A minibinder against a copper-binding protein from Aliamphritea

The starting design is a 65-residue minibinder that lays a beta sheet, nearby loops and part of a helix against a surface made mostly of loops. Its target is a plastocyanin/azurin family copper-binding protein from Aliamphritea. Nothing here has been tested at the bench: the structures and all effects on binding are a model's predictions.

Target sequence: MPGKTELSKQVVNNQLPDISRRNWLFRVMQLGGALALPVPLVSLAAQQYKVSIQSFAFVPAQLKVAPGDQITWFNEDIVPHTATAKDHSWDTGIIEPGQQVTVQIPAGAGAEYYCLYHPMMLGSIS

Starting binder sequence: QLNIRVLKVKKRGKRYYIKVEFRGREYEFRYDGRILYVRYKGTWISLRRKNSPQMYRIIDEIVRA

In silico complex, binder last:
């Protein structure tokens, strides 16, 4: 029965793969780096805005946004609409009644947009 | 799926005037069998069939009933 203590193989059985141990020191930097770099893609924290399309109008008609922000247009009207940049730098395409489209505003986009089908529908982003 | 409630249909000559409710808002249409108009701030704006095919089908169904 004394052989049990000699069999302290529970201690031995965790003989770590040498490769893993060697990497510990090398990993000091990796573990620091493995704590996910605060993902610069905290672009998920970029602001998101909503514009309702109702009664042939964009509501609100004016928004202040920064490059990289996202805008979602919700079409609450009975007919299709678009939100189309006057400088053509972006376009939602057709938004059917009850549907929505999200656009990320490109840097350098002009401020004014309109509906292609109903050009009297004006909006602006700044 | 447009859930539209028809409020009123009136014919004057060959023109139909249709009032409906959609999502809590009233809309007025004018239709002569060819061109569909929607009421906007005291004027009639035309709806191109290629841009609003579903609304044309709905209005055609309403006026044929």
């Amino acid at each position: 029965m004394p052989g049990k203590t000699e069999l302290s193989k529970q201690v031995v059985n965790n003989q770590l793969p040498d490769i893993s141990r060697r990497n510990w020191l090398f990993r000091v930097m990796q573990l620091g780096g493995a704590l996910a770099l605060p993902v610069p893609l905290v672009s998920l924290a970029a602001q998101q805005y909503k514009v309702s399309i109702q009664s042939f109008a964009f509501v609100p008609a004016q928004l202040k946004v920064a490059p990289g922000d996202q805008i979602t247009w919700f079409n609450e009207d009975i007919v299709p609409h678009t939100a189309t940049a006057k400088d053509h730098s972006w376009d939602t395409g057709i938004i059917e009644p009850g549907q929505q489209v999200t656009v990320q505003i490109p840097a350098g986009a002009g401020a004014e947009y309109y509906c292609l089908y109903h050009p009297m529908m004006l909006g602006s982003i700044s | 799926q447009l859930n539209i409630r028809v409020l009123k249909v009136k014919k004057r000559g060959k023109r139909y005037y249709i009032k409906v409710e959609f999502r809590g808002r009233e809309y007025e249409f004018r239709y002569d069998g060819r061109i569909l108009y929607v009421r906007y701030k005291g004027t009639w704006i035309s709806l191109r069939r290629k841009n609003s095919p579903q609304m044309y089908r709905i209005i055609d169904e309403i006026v044929r009933a």

The binder's Ile4, Phe22, Tyr27, Phe29 and Met55 gather around the target's Ile78, while its Val38, Tyr40 and Ile45 cover the target's Phe56. Binder Tyr27 and Arg25 make hydrogen bonds to target Asp77 and Gln54, respectively, and binder Asn51 rests against target Tyr117. Each trial is compared with the parent sequence, meaning the best design up to that point.

1. What happens when L2R, Y27F and M55L are made together? The modelled interaction gets weaker. In strand 3, Phe27 still lies against the target's Asp77 and Ile78 but lacks the hydroxyl that bonded to Asp77. Arg2 gives up the loop's contact with target Pro97, while Leu55 in the helix stays on target Ile78. The missing hydrogen bond may contribute, but the mutations cannot be judged separately.

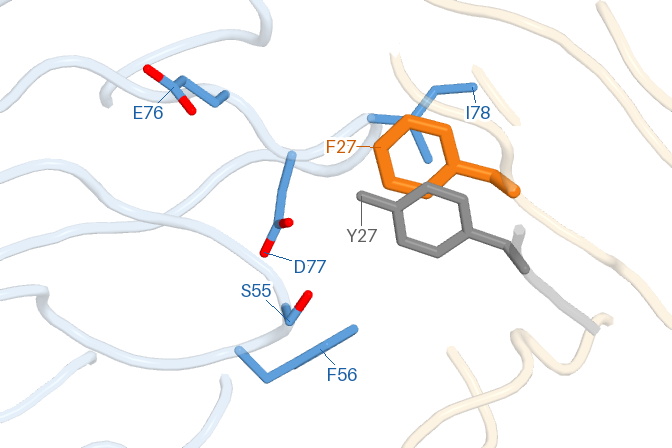
Y27F near the target's Asp77 and Ile78, with the old side chain in gray, the new one in orange and target residues in blue. Here and below, any dashes link polar atoms that lie close in one sampled model; a bond that most other predictions lack is treated as absent in the text.

2. What does Y27M do on its own? Predicted affinity falls sharply, and the model cannot place the binder reliably. Tyrosine offers both a flat ring for the target's Ile78 and a hydrogen bond for its Asp77. Methionine is hydrophobic but supplies neither feature, which may explain the loss.

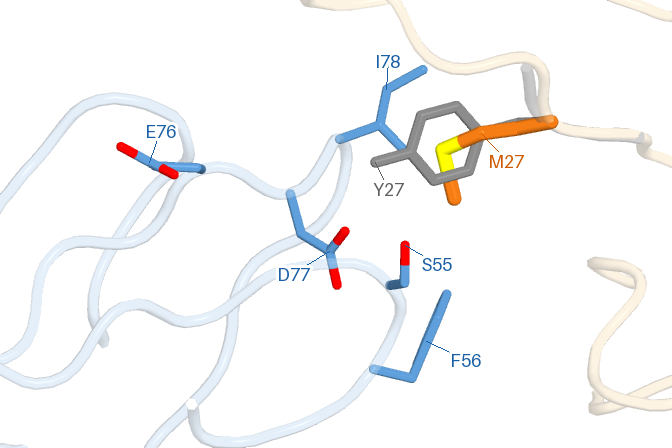
Y27M, laid onto the earlier design's pose, near the target's Asp77 and Ile78.

3. How does I45V in strand 5 fare? It is disfavored by the calculation, and the binding pose becomes uncertain. Ile45 touches the target's Phe56 and Met120, and valine, one carbon smaller, may reach that hydrophobic patch less well.

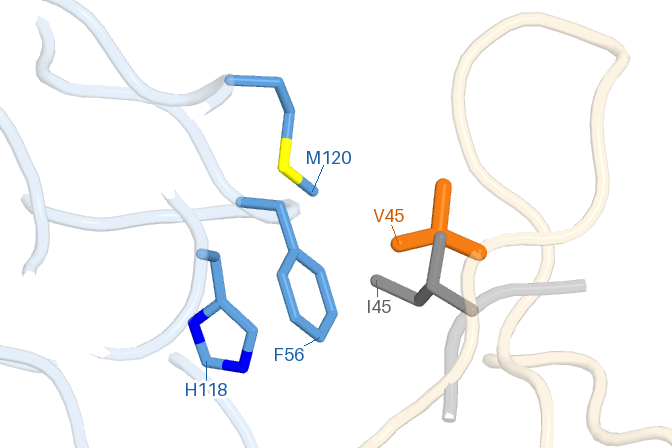
I45V near the target's Phe56, His118 and Met120.

4. What follows from I4K, in the loop near the binder's start? The modelled interface deteriorates badly, leaving no trustworthy pose. Ile4 sits against the target's Ile78, so a likely difficulty is a long, charged side chain beside a nonpolar surface.

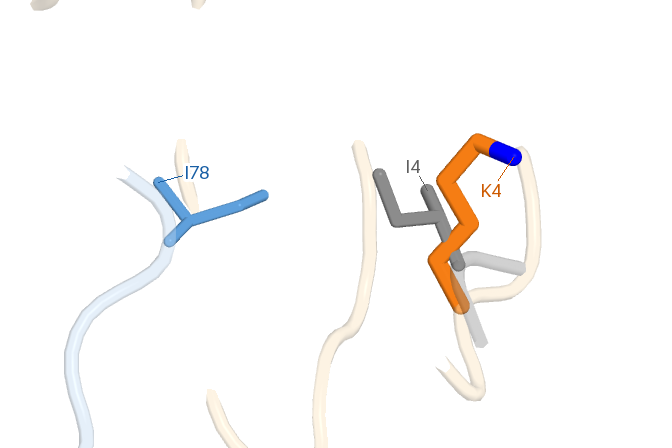
I4K, laid onto the earlier design's pose, beside the target's Ile78.

5. What does the larger ring of F22W do in strand 2? Predicted affinity is about the same. Tryptophan keeps the contacts with the target's Asp77 and Ile78 and extends to its Glu76 and Pro97. Meanwhile binder Arg23 leaves target Glu76, and the hydrogen bond from binder Tyr27 disappears. Gains and losses plausibly cancel, so the parent sequence stays.

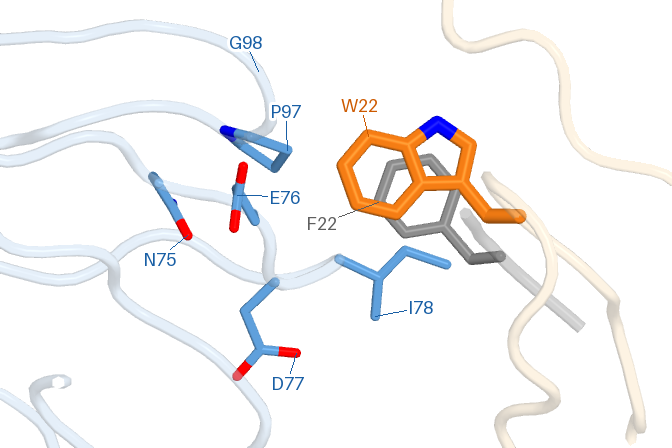
F22W among the target's Glu76, Asp77, Ile78 and Pro97.

6. What about Y27K, which puts a positive charge near the target's Asp77? It comes out behind in the prediction, without a dependable pose. Lysine could in principle pair with aspartate, but it cannot reproduce the ring's fit against target Ile78. Charge alone seems a poor substitute for what tyrosine offers.

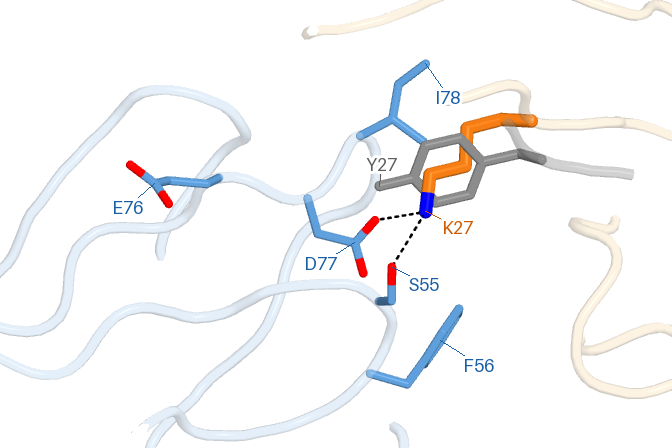
Y27K near the target's Asp77 and Ile78.

7. What is the effect of Y37K in strand 4? The modelled interaction gets stronger. Neither tyrosine nor lysine makes a lasting contact with the target, so the contacts do not explain the gain. An indirect effect on the binder's sheet or overall charge is possible. Y37K joins the parent sequence.

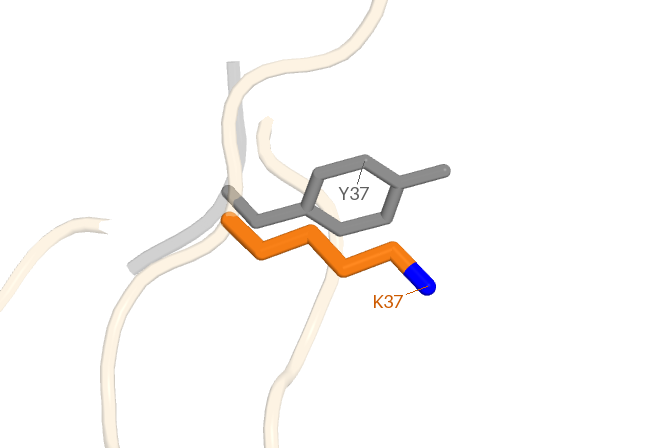
Y37K, with no target residue close enough to be drawn.

8. Further along that strand, what does Y40E do? Predicted affinity falls. Tyr40 touches the target's Phe56 and Met120, whereas glutamate touches its Ser55 and Phe56. Elsewhere, binder Tyr27 loses its hold on target Asp77, hydrogen bond included. A carboxylate probably makes a poor neighbor for the nonpolar phenylalanine ring.

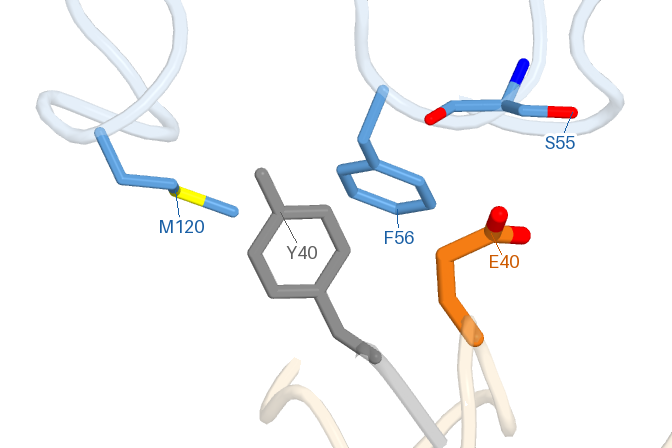
Y40E near the target's Ser55, Phe56 and Met120.

9. How do V20I, R23N and R25Q fare as a set? They come out far behind in the prediction. Ile20 meets the target's Ile78 more fully than valine does, and Asn23 bonds to the backbone of target Glu76. Gln25 makes a hydrogen bond to target Ser55 in place of arginine's bond to Gln54. Despite these new contacts, removing two positive charges near the target's acidic loop may be costly, though no mutation is isolated.

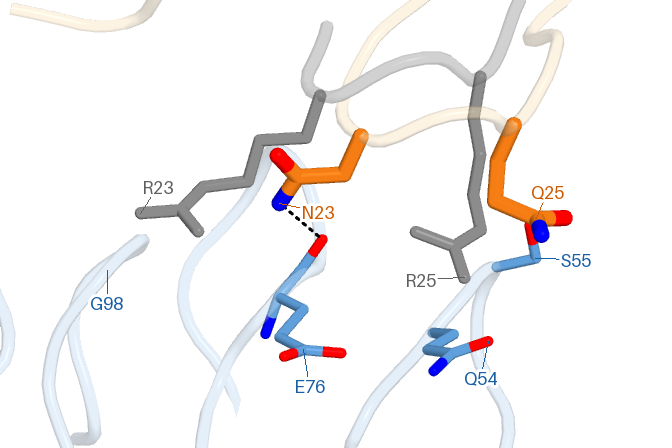
R25Q and R23N near the target's Gln54, Ser55 and Glu76.

10. What happens with L2E? The modelled interaction is essentially unchanged, and the parent sequence is kept. Leu2 leans on the target's Pro97, while glutamate finds no steady partner. That peripheral contact therefore seems to contribute little.

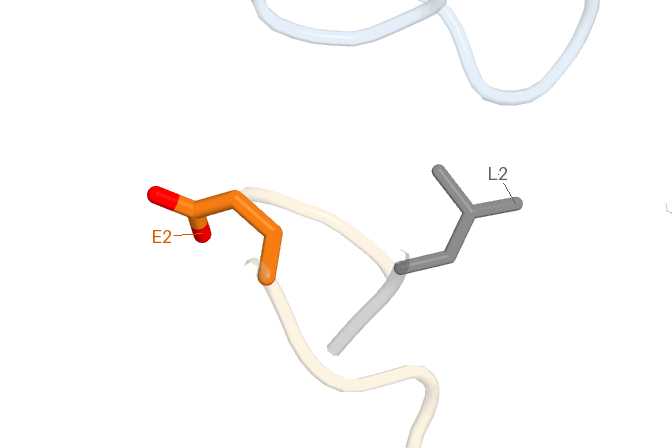
L2E, with the old binder laid onto the new pose and no target residue near enough to be drawn.

11. What does V20A do in strand 2? It is strongly disfavored by the calculation. Val20 only grazes the target's Ile78, and alanine loses even that. So small a contact hardly explains the size of the effect. Valine suits beta strands better than alanine does, and it may support the neighboring side chains that meet the target.

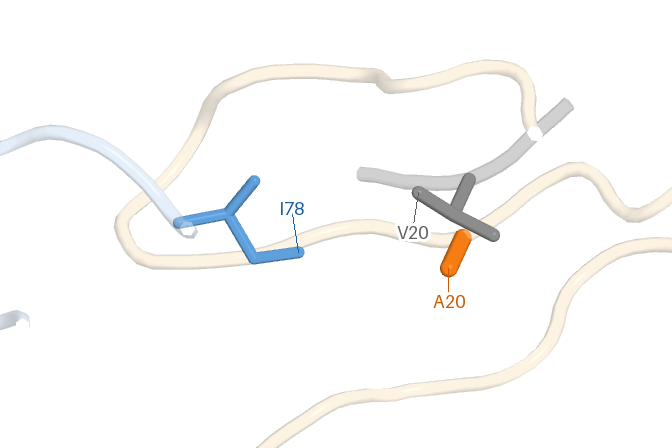
V20A beside the target's Ile78.

12. What comes of combining I4L, F22W and L47K? The modelled interface deteriorates severely, and no pose can be trusted. In the parent sequence, Ile4 and Phe22 both touch the target's Ile78, and Leu47, in a loop, touches its Phe56. F22W alone was neutral on the earlier parent, so suspicion falls on the other mutations or the combination. Lysine beside Phe56 is a plausible but unproven cause.

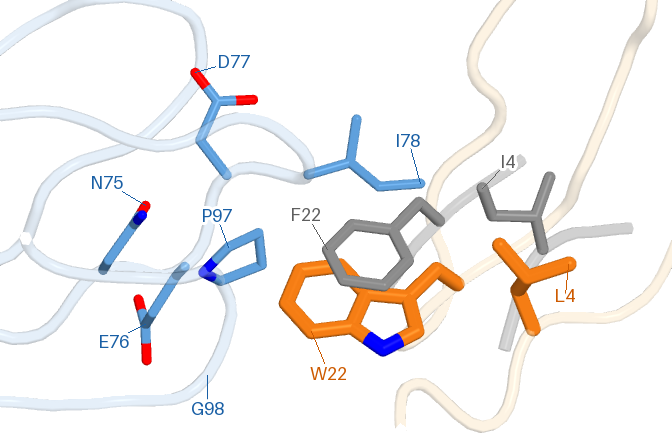
F22W and I4L near the target's Asp77, Ile78 and Pro97.

13. How does N51H, in a binder loop, fare? Predicted affinity rises substantially. Both asparagine and histidine lie against the target's Tyr117, so the partner stays the same. The compact, polar imidazole ring may fit against the tyrosine better than an amide does. N51H is carried forward alongside Y37K.

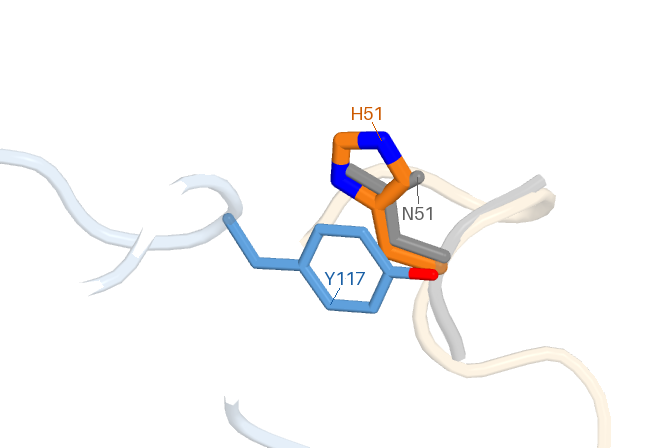
N51H beside the target's Tyr117.

14. What happens when L2I, Y40Q and H51Q arrive together? The modelled interaction gets much weaker. Ile2 stays on the target's Pro97 and Gln51 on its Tyr117, while Gln40 keeps target Phe56 but trades Met120 for Ser55. Binder Tyr27 and Met55 also lose their packing against target Asp77 and Val79, respectively. Giving up histidine is a reasonable suspect, but the polar residue at position 40 could share the blame.

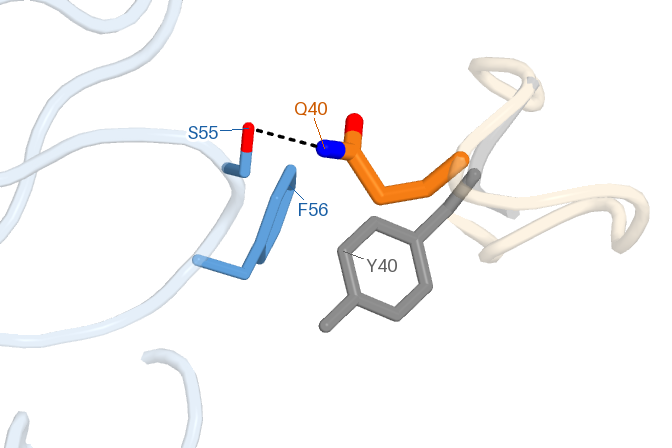
Y40Q near the target's Ser55 and Phe56, with the old binder laid onto the new pose.

15. What does the neighboring loop mutation S52V do? It comes out behind in the prediction. Serine just brushes the target's Val79 and Pro80, and valine settles against Val79, but binder Ile45 loses contact with target Phe56. The branched side chain may shift the loop or the pose at a cost that outweighs the added contact.

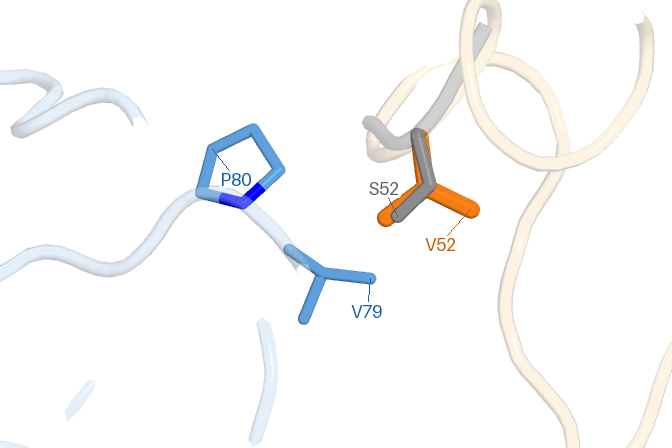
S52V near the target's Val79 and Pro80.

16. How do R25L, I45A and H51M fare together? Predicted affinity falls steeply. Leu25 still touches the target's Gln54 but cannot make arginine's hydrogen bond. Ala45 leaves target Phe56 and only skims Met120, while Met51 remains on target Tyr117 without a ring. Each mutation removes something potentially useful, and their shares cannot be separated.

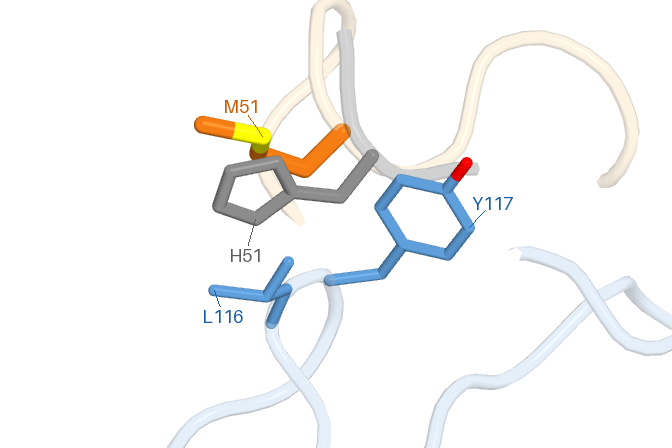
H51M near the target's Leu116 and Tyr117, with the old binder laid onto the new pose.

17. What is the effect of F22I? The calculation disfavors it heavily and cannot settle on a pose. Phe22 spreads across the target's Asp77 and Ile78. Since tryptophan is tolerated here as a single mutation and isoleucine is not, the position appears to need a broad aromatic face, beyond mere hydrophobicity.

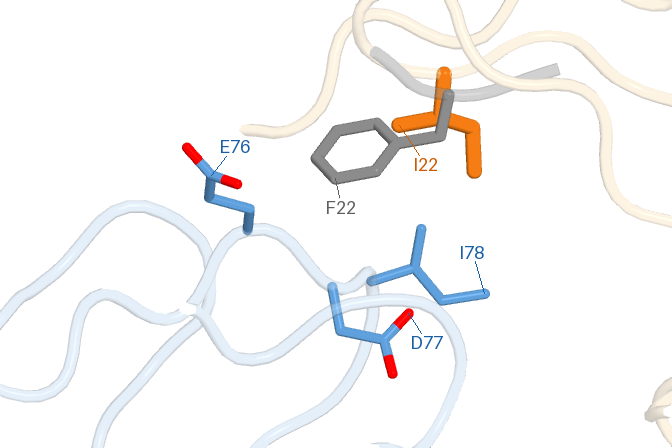
F22I near the target's Glu76, Asp77 and Ile78.

18. What results from I4S, Y40V and R64N together? The modelled interface improves. Ser4 scarcely reaches the target's Ile78, Val40 keeps target Phe56 but not Met120, and position 64 in the helix has no steady target contact before or after. Binder Arg25 gains a salt bridge to target Glu76, although binder Arg23, Phe29 and Ile45 each lose contact with a partner. The salt bridge and a compact nonpolar residue at position 40 may help, but no one mutation can be credited. All three enter the parent sequence.

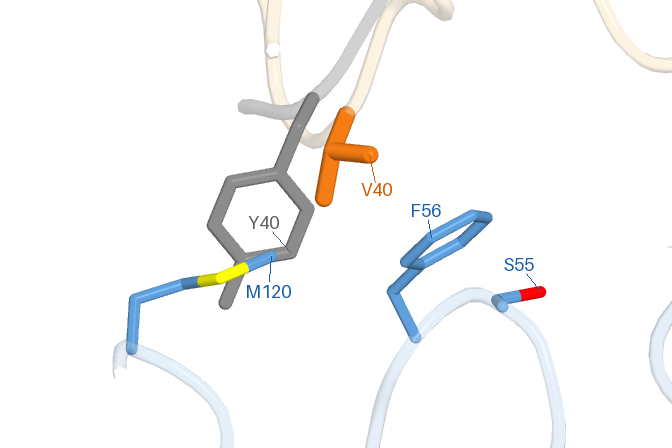
Y40V near the target's Ser55, Phe56 and Met120.

19. What does H51Y do? The modelled interaction gets far weaker. Tyrosine still meets the target's Tyr117, and binder Phe29 regains target Ile78, so the contacts do not account for the drop. An aromatic ring as such seems insufficient, and histidine's smaller size or its ring nitrogens may be what suits this spot.

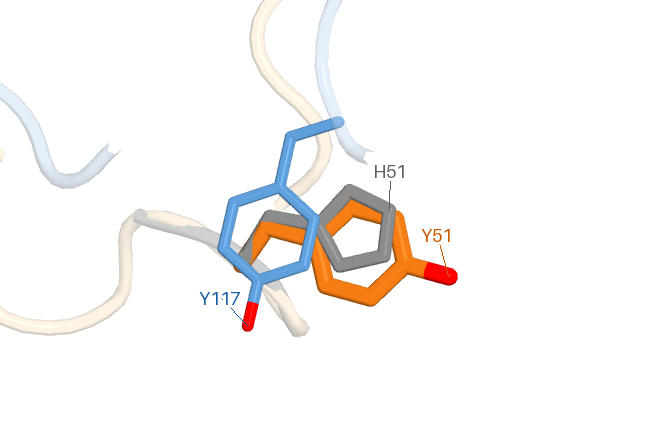
H51Y beside the target's Tyr117.

The best design overall is the one from trial 18, carrying I4S, Y37K, Y40V, N51H and R64N. It comes out far ahead of the start in the prediction, with a confidently modelled interface.

Final binder sequence: QLNSRVLKVKKRGKRYYIKVEFRGREYEFRYDGRILKVRVKGTWISLRRKHSPQMYRIIDEIVNA

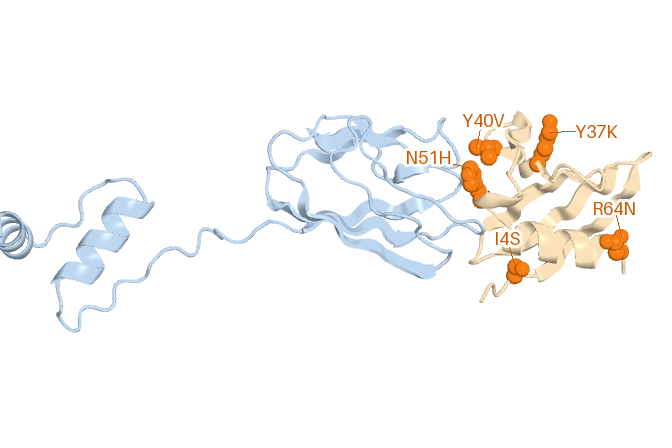
The whole final complex, with the target in pale blue, the binder in pale orange and the side chains that differ from the start as orange spheres.

What does this target want from a binder? Around its Asp77 and Ile78, the predictions favor an aromatic residue at binder position 22 and tyrosine at 27, with Met55 alongside and Val20 kept in support. Against the target's Phe56 and Met120 they favor nonpolar side chains, supplied by binder Val38, Val40, Ile45 and Leu47. At target Tyr117 they favor histidine at binder position 51, the largest gain from a single mutation. The best design also keeps Arg25, which engages the target's Gln54 and Glu76, though that arginine is never tested alone. Lysine at 37 is favored for reasons the contacts leave open, and position 2 appears tolerant.

The predictions argue against removing the rings at binder positions 22 and 27, shrinking Val20 or Ile45, putting tyrosine at 51 or valine at 52, and placing charge beside the target's hydrophobic residues, as with Lys4 or Glu40. They do not consistently reward extra contacts, and the shape and chemistry of each side chain seem to matter more.